# Side-chain changes in a nanobody designed against a RidA family protein

The target is a RidA family protein: MPPKKAVVPRRLPAAIGPYSPGITIGELCFVSGQLPLPPDGGPLPETIERQTEQAIRNLEAVLAEEGLGLADVVKVSVFLTDLDDFAAMNGIYAQRFPAPRPARTVVEVSRLPQGSRIEIEAIAHR

The starting nanobody, numbered sequentially rather than by an antibody scheme, is: QLQLVESGGGLVQAGGSMRLSCAASGTYEKAAFGWHRQAPGKQRELVARIEDGETGYDDSVKGRFTISRDNTKNTVYLQMNSLKVEDTAVYYCAAVVSESKDWLNFKFYWGQGTQVTVSS

Predicted structure:
């Protein structure tokens, strides 16, 4: 079994807490859930569309550390605090993930950190 | 609220050493600290990080740079050895802080930066 390696995205602030922003093992890259936090320290975007865009950009920054992009993603999990946001989230998502799009789960959760309305995690393959 | 003030930058010859300091003032429950650098014409990039004694480094500086923290002085250090011209950059101290014990809210703080220039 190949050893796992931590992904440390240089373009995002250092992670806080007992986890890695990403983990690679063999040809797979696991990306921790990304919140829509702007890397420069600004406030959360106000709309779900802008939060979706920011969360995807943060996900992309982790992937880029491994020379990967959104086209290499094979599985996505989307966590929303309100499924009434599904259509708006989906509109941004469709613009960012190229075909063939990854397998996907979308679910509603009670709360996300920072008062976020969306969190996105992913698995990518080389 | 947290304030970060960097010091220790300046001009150094290639092969030399320099120590940067980041004084942190304010209150927080938990924090992760990092040093980032921005070379001319490039994006700001994380160089080293520390949280609860656990450290991490960009490959370009492994074995040459050491991040450490003195909790009694609330100061984070970056010891830079075997400096190269490509290490020339503005170095920024950054913190990601949890303002509550429940880990639900984070804020990012950036220092003003300190210039490091490595001459050949």
């Amino acid at each position: 079994m190949p050893p796992k390696k931590a992904v440390v995205p240089r373009r995002l602030p250092a992670a806080i807490g007992p986890y890695s922003p990403g983990i690679t093992i063999g040809e797979l890259c696991f990306v921790s859930g990304q919140l829509p936090l702007p890397p420069d320290g600004g406030p959360l975007p106000e709309t779900i569309e802008r939060q979706t865009e920011q969360a995807i950009r943060n996900l992309e920054a982790v992937l880029a550390e491994e020379g990967l992009g959104l086209a290499d993603v094979v599985k996505v999990s989307v966590f929303l605090t309100d499924l009434d946001d599904f259509a708006a989230m989906n509109g941004i998502y469709a613009q960012r993930f190229p075909a063939p799009r990854p397998a996907r789960t979308v679910v509603e959760v009670s709360r996300l950190p920072q008062g976020s309305r969306i969190e996105i995690e992913a698995i990518a393959h080389r | 609220q947290l304030q970060l003030v960097e010091s220790g930058g300046g001009l150094v010859q290639a092969g030399g050493s320099m120590r940067l300091s980041c004084a942190a003032s304010g209150t927080y429950e938990k924090a992760a600290f990092g040093w980032h650098r921005q070379a001319p014409g490039k994006q700001r990039e994380l160089v080293a990080r520390i949280e609860d004694g656990e450290t991490g480094y960009d490959d370009s500086v492994k074995g040459r740079f050491t991040i450490s923290r003195d909790n009694t002085k609330n100061t984070v250090y970056l010891q830079m050895n075997s400096l190269k011209v490509e290490d020339t950059a503005v170095y920024y101290c950054a913190a990601v802080v949890s303002e509550s014990k429940d880990w639900l809210n984070f804020k990012f703080y950036w220092g003003q930066g300190t210039q490091v220039t490595v001459s050949s």

Every structure and binding outcome described here comes from computation, not from experiment.

## 1. K30R and N105E

In the starting binder, the first baseline, K30 of CDR1 grazes target I16, and N105 of CDR3 grazes target Q114 and G115. The K30R and N105E variant is predicted to be better able to bind the target, and it becomes the baseline. Both new residues remain peripheral, R30 beside target I16 and E105 beside target Q114, while binder F108 loses contact with target P39. These contacts do not explain the gain, and neither change can be credited alone.

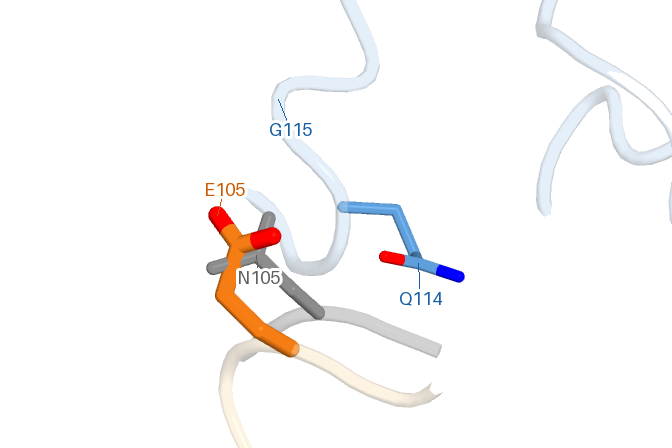
N105E beside target Q114 and G115, with the old side chain gray, the new one orange and target residues blue. Dashes in these pictures mark polar contacts in a single prediction; the text counts only contacts that most of the models share.

## 2. D58R

D58R reverses the charge of a CDR2 aspartate that forms a salt bridge with target R10 and lies near target E65. The change is expected to disfavor complex formation and is dropped. R58 pairs with target E65 and hydrogen-bonds to the backbone of target V8, but it also presses a positive charge against R10. Binder Q43 and E45 lose their polar links to target R11. The disturbance around the two target arginines probably outweighs the new bonds.

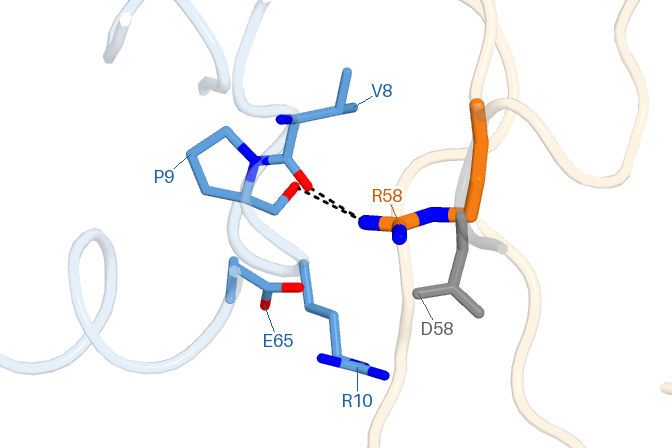
D58R with target V8, P9, R10 and E65.

## 3. E51L and D58E

Binder E51, in CDR2, rests against target I16 and G17 and hydrogen-bonds to the G17 backbone, while binder D58 pairs with target R10. When placed in the baseline, E51L and D58E leave predicted binding about where it was, and neither is kept. L51 retains only the G17 contact, and E58 has no lasting partner. Binder L104 gains contact with target P113 as W103 leaves target I16. The lost polar bonds therefore seem dispensable or compensated.

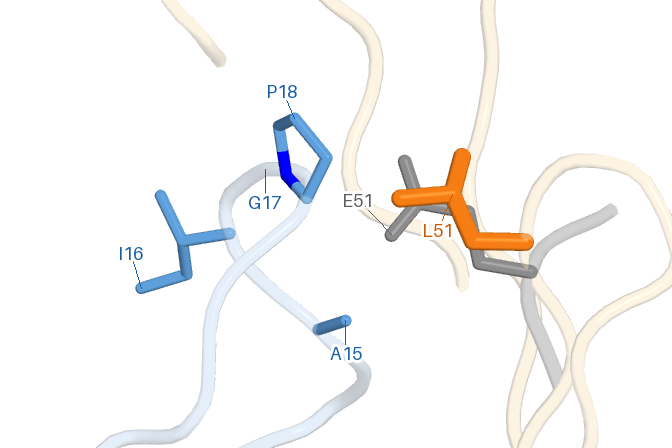
E51L with target A15, I16, G17 and P18.

## 4. E51R

E51R puts a long, positive side chain in place of the glutamate lying against target I16 and G17. The model estimates that this greatly diminishes binding, so E51 stays. No reliable arrangement of the complex emerges. Since leucine is tolerated in variant 3, the bulk or charge of arginine is a likelier cause than the loss of the glutamate's hydrogen bond.

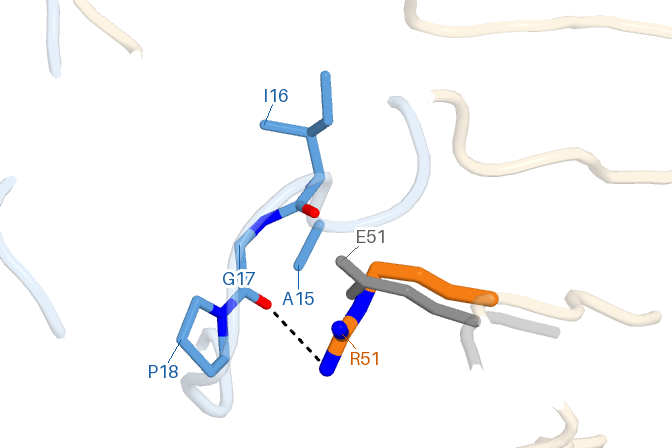
E51R beside target residues A15 through P18.

## 5. G56Y

G56Y adds an aromatic ring at a CDR2 glycine that only brushes target V8. This variant is predicted to bind the target better and becomes the baseline. Y56 packs against V8, and target A14 now meets binder V96 instead of R49. Covering the nonpolar valine may help, as may the stiffer backbone that comes from replacing glycine.

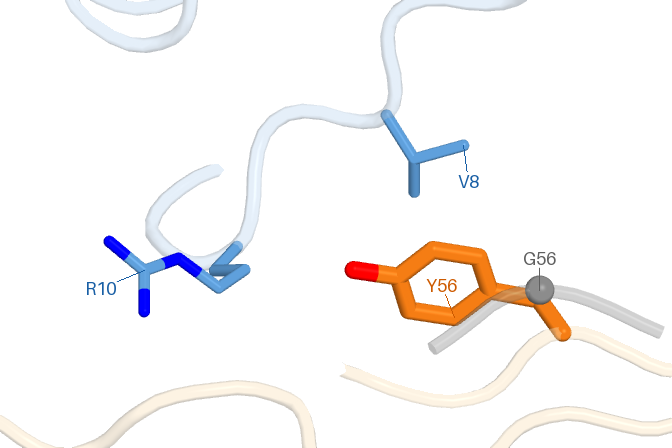
G56Y with target V8 and R10.

## 6. A31V and E105Q

Binder A31 in CDR1 and E105 in CDR3 make only marginal contact with target I16 and Q114, respectively. In the model, A31V and E105Q leave complex formation essentially unaffected, and the baseline stands. V31 still skims I16, and Q105 skims target Q114 and G115. Both probably sit too near the edge of the interface for such modest changes to matter.

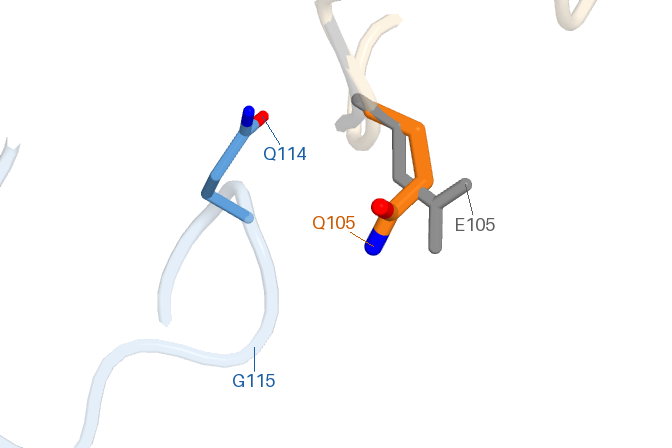
E105Q with target Q114 and G115.

## 7. A32V

A32V enlarges a CDR1 alanine that lightly touches target A15 and I16. Placed in the baseline, it shifts computed binding unfavorably and is set aside. V32 packs against target A14 and I16, but binder R49 and E51 lose their hydrogen bonds to the target backbone at A15 and G17, and E51 also leaves I16. The added nonpolar contact apparently fails to repay those losses.

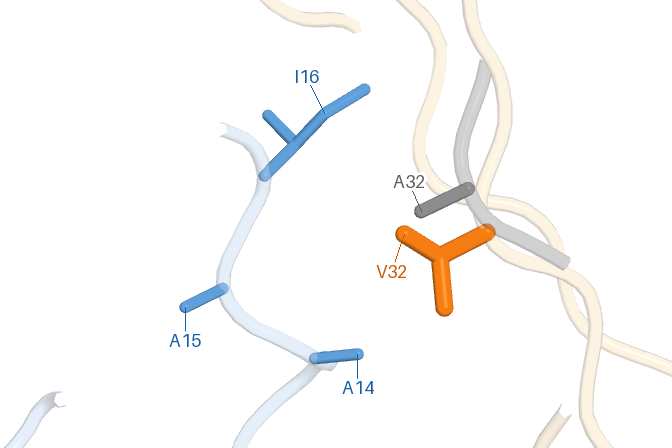
A32V with target A14, A15 and I16.

## 8. S98A

S98A removes the hydroxyl from a CDR3 serine that scarcely reaches target I16. The model estimates a large loss of binding, and S98 is retained. A98 is just as marginal a contact, while binder W103 loses target P18 and binder D58 packs against target R10. These small shifts do not account for the result. The hydroxyl may support the shape of CDR3, although that is conjecture.

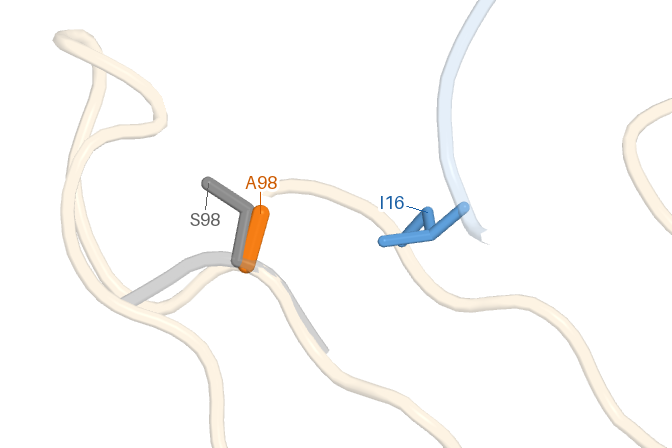
S98A beside target I16.

## 9. W103Y and F108Y

In CDR3, W103 lies against target G17 and P18, and F108 against target P13, L37 and G41. The W103Y and F108Y variant is predicted to be far less able to bind and is discarded. Y103 meets target I16 and G17, and Y108 adds target P38 and P39 to its contacts, but binder W110 loses a hydrogen bond to the backbone of target D40. That loss or the smaller ring at 103 could be responsible, since the two changes are not separated.

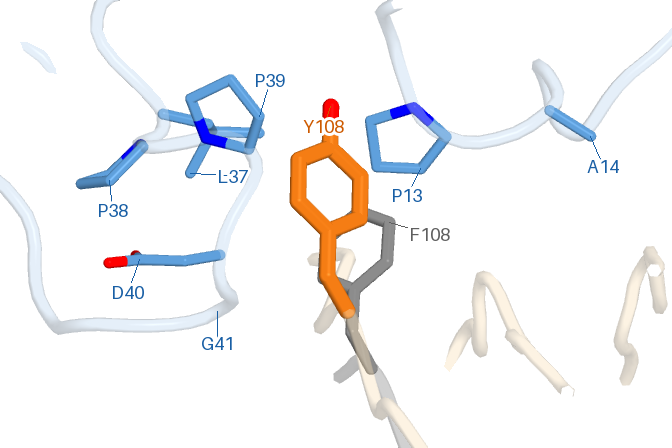
F108Y with target P13, A14 and L37 through G41.

## 10. R49Y and F106Y

Binder R49, in CDR2, hydrogen-bonds to the backbone of target A15. Binder F106, in CDR3, packs against target I16 and Q114 and bonds to Q114 through its own backbone. R49Y and F106Y together are expected to disfavor complex formation strongly, and neither is kept. The binder cannot be placed with confidence. Variant 7 loses the R49 bond at a smaller cost, so crowding by either tyrosine or a buried hydroxyl may contribute.

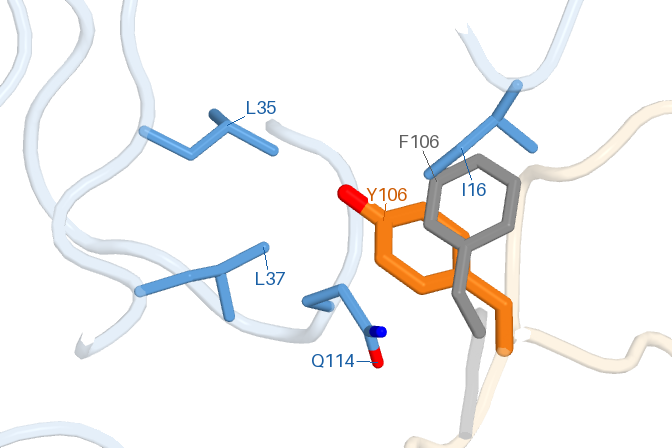
F106Y with target I16, L35, L37 and Q114.

## 11. A32V and V96T

A32V returns at the position bordering target A15 and I16, now with V96T, which alters a CDR3 valine packed against target A14 and I16. In the baseline, the pair shifts predicted binding favorably, and both changes are carried forward.

T96 keeps the valine's contacts and adds a hydrogen bond to the A14 backbone. V32 packs as in variant 7, with the same losses at binder R49 and E51. Binder F108 regains target P39, and framework W110 bonds to the P39 backbone and rests on target D40. Because A32V alone fares worse on the same baseline, V96T makes the difference, probably by satisfying an exposed backbone group without adding bulk. Its effect without V32 is untested.

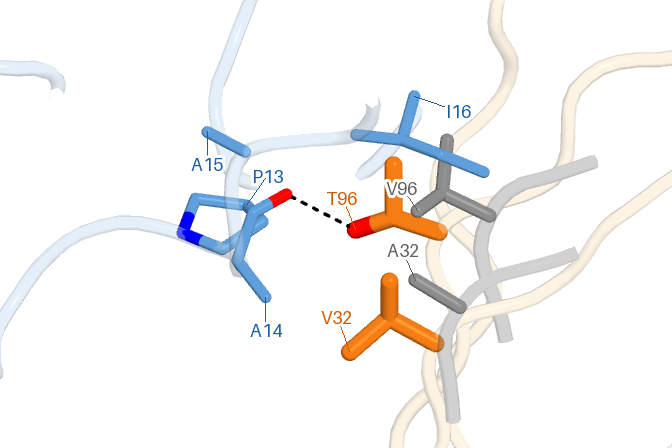
V96T and A32V with target P13, A14, A15 and I16.

## 12. D58E and T96D

D58E lengthens the binder's partner for target R10, and T96D replaces the threonine that bonds to target A14 and packs on I16. The model estimates that binding falls sharply, so the baseline is unchanged. No trustworthy structure results. D58E is tolerated in variant 3, which casts suspicion on T96D, as burying a carboxylate against nonpolar residues is usually costly.

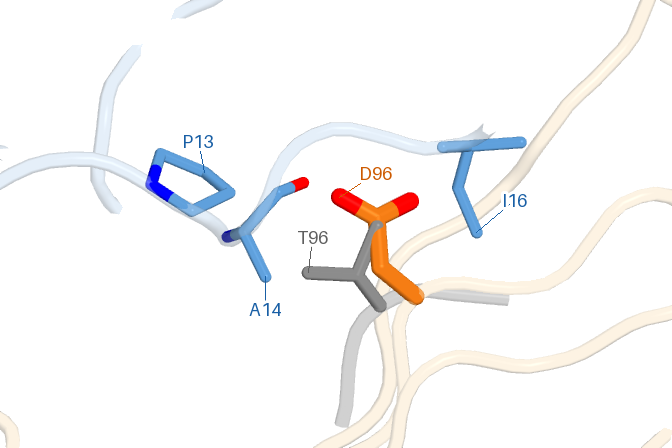
T96D with target P13, A14 and I16.

## 13. W103G and F108Y

Binder W103 now covers target I16 and G17, and F108 covers target P13, L37 and P39. The W103G and F108Y variant is predicted to bind about as well as the baseline and is not adopted. G103 makes no persistent contact, Y108 adds target P38, and binder T96 stops packing on target A14. Either the tryptophan contributes little or Y108 offsets its removal. The contrast with variant 9 may implicate Y103, but the baselines differ.

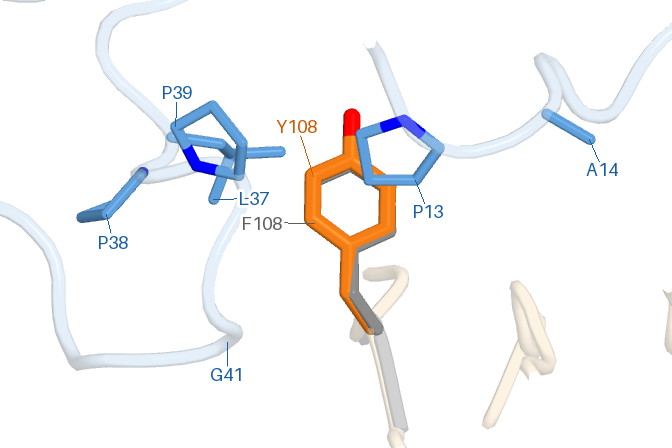
F108Y with target P13, A14, L37, P38, P39 and G41.

## 14. A31Y and V97L

A31Y in CDR1 and V97L in CDR3 enlarge two binder residues that hardly touch target I16. By the computation, they strongly disfavor complex formation, and both are dropped. There is no dependable pose from which to read contacts. Position 31 accepts valine in variant 6, but a much larger ring there, or leucine at 97, may distort the binder loops around I16.

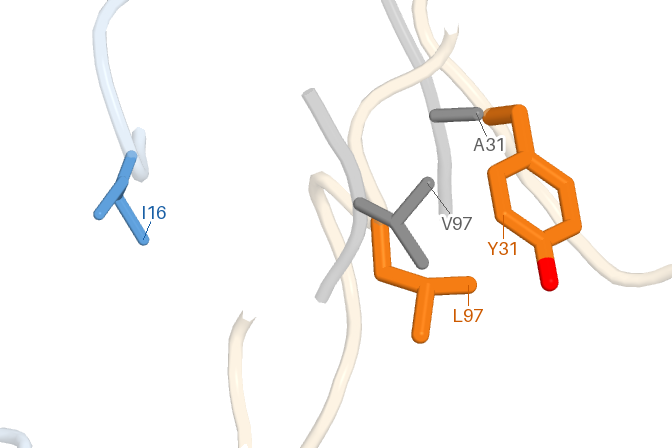
V97L and A31Y beside target I16.

## 15. Y56V

Y56V shrinks the CDR2 side chain that rests on target V8. Introduced into the baseline, it leaves modelled binding about where it was, and Y56 remains. V56 only grazes V8, so close packing there seems unnecessary. The gain in variant 5 may thus owe more to replacing glycine than to the ring itself.

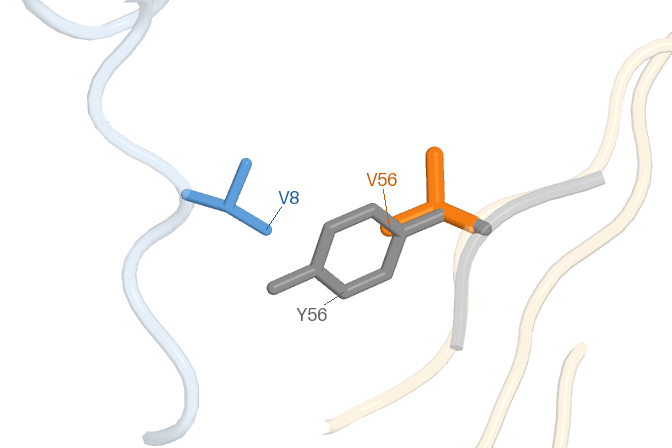
Y56V beside target V8.

## 16. S98M and F106P

In CDR3, S98 lies at the fringe of target I16, while F106 packs against target I16 and L37 and makes a backbone hydrogen bond to target Q114. The model estimates that S98M and F106P diminish binding, and they are not kept. M98 packs on I16. P106 preserves the Q114 bond and leans on that residue, but reaches neither I16 nor L37. Losing the ring, the serine hydroxyl or both could explain the decline.

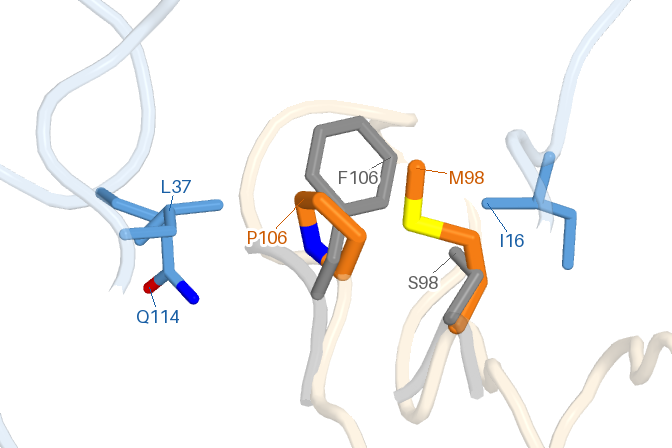
F106P and S98M with target I16, L37 and Q114.

## The final design and what the predictions favor

The best design is variant 11, which carries K30R, A32V, G56Y, V96T and N105E. It has a confidently modelled interface and is predicted to bind far better than the starting nanobody.

Its sequence is: QLQLVESGGGLVQAGGSMRLSCAASGTYERAVFGWHRQAPGKQRELVARIEDGETYYDDSVKGRFTISRDNTKNTVYLQMNSLKVEDTAVYYCAATVSESKDWLEFKFYWGQGTQVTVSS

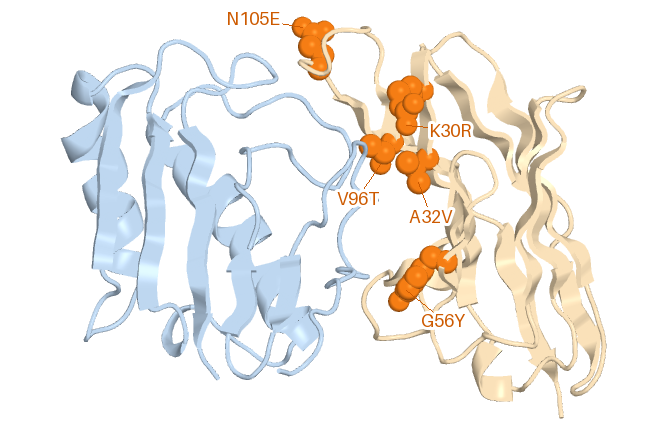
The final complex, with the target pale blue, the binder pale orange and side chains that differ from the start as orange spheres.

The target presents loops rich in nonpolar side chains and exposed backbone. Around target A14 and I16, the predictions favor compact binder residues that combine packing with a neutral hydrogen bond, namely V32 together with T96. The aromatic binder residues F106, F108 and W110 cover target I16, P13, L37, P39 and D40, while the backbones of binder L104 and F106 hold target Q114. Target R10 and R11 suit acidic partners, supplied by binder D58 and E45, with binder L46 adding a backbone bond to R10.

The predictions also favor serine at binder position 98 and a side chain, tyrosine or valine, at 56. They disfavor arginine at 51 or 58 and V32 without T96. Evidence from paired changes, which is less certain, also argues against a charge at 96, replacing F106, tyrosine at 49 or 103, and substantial added bulk across 31 and 97.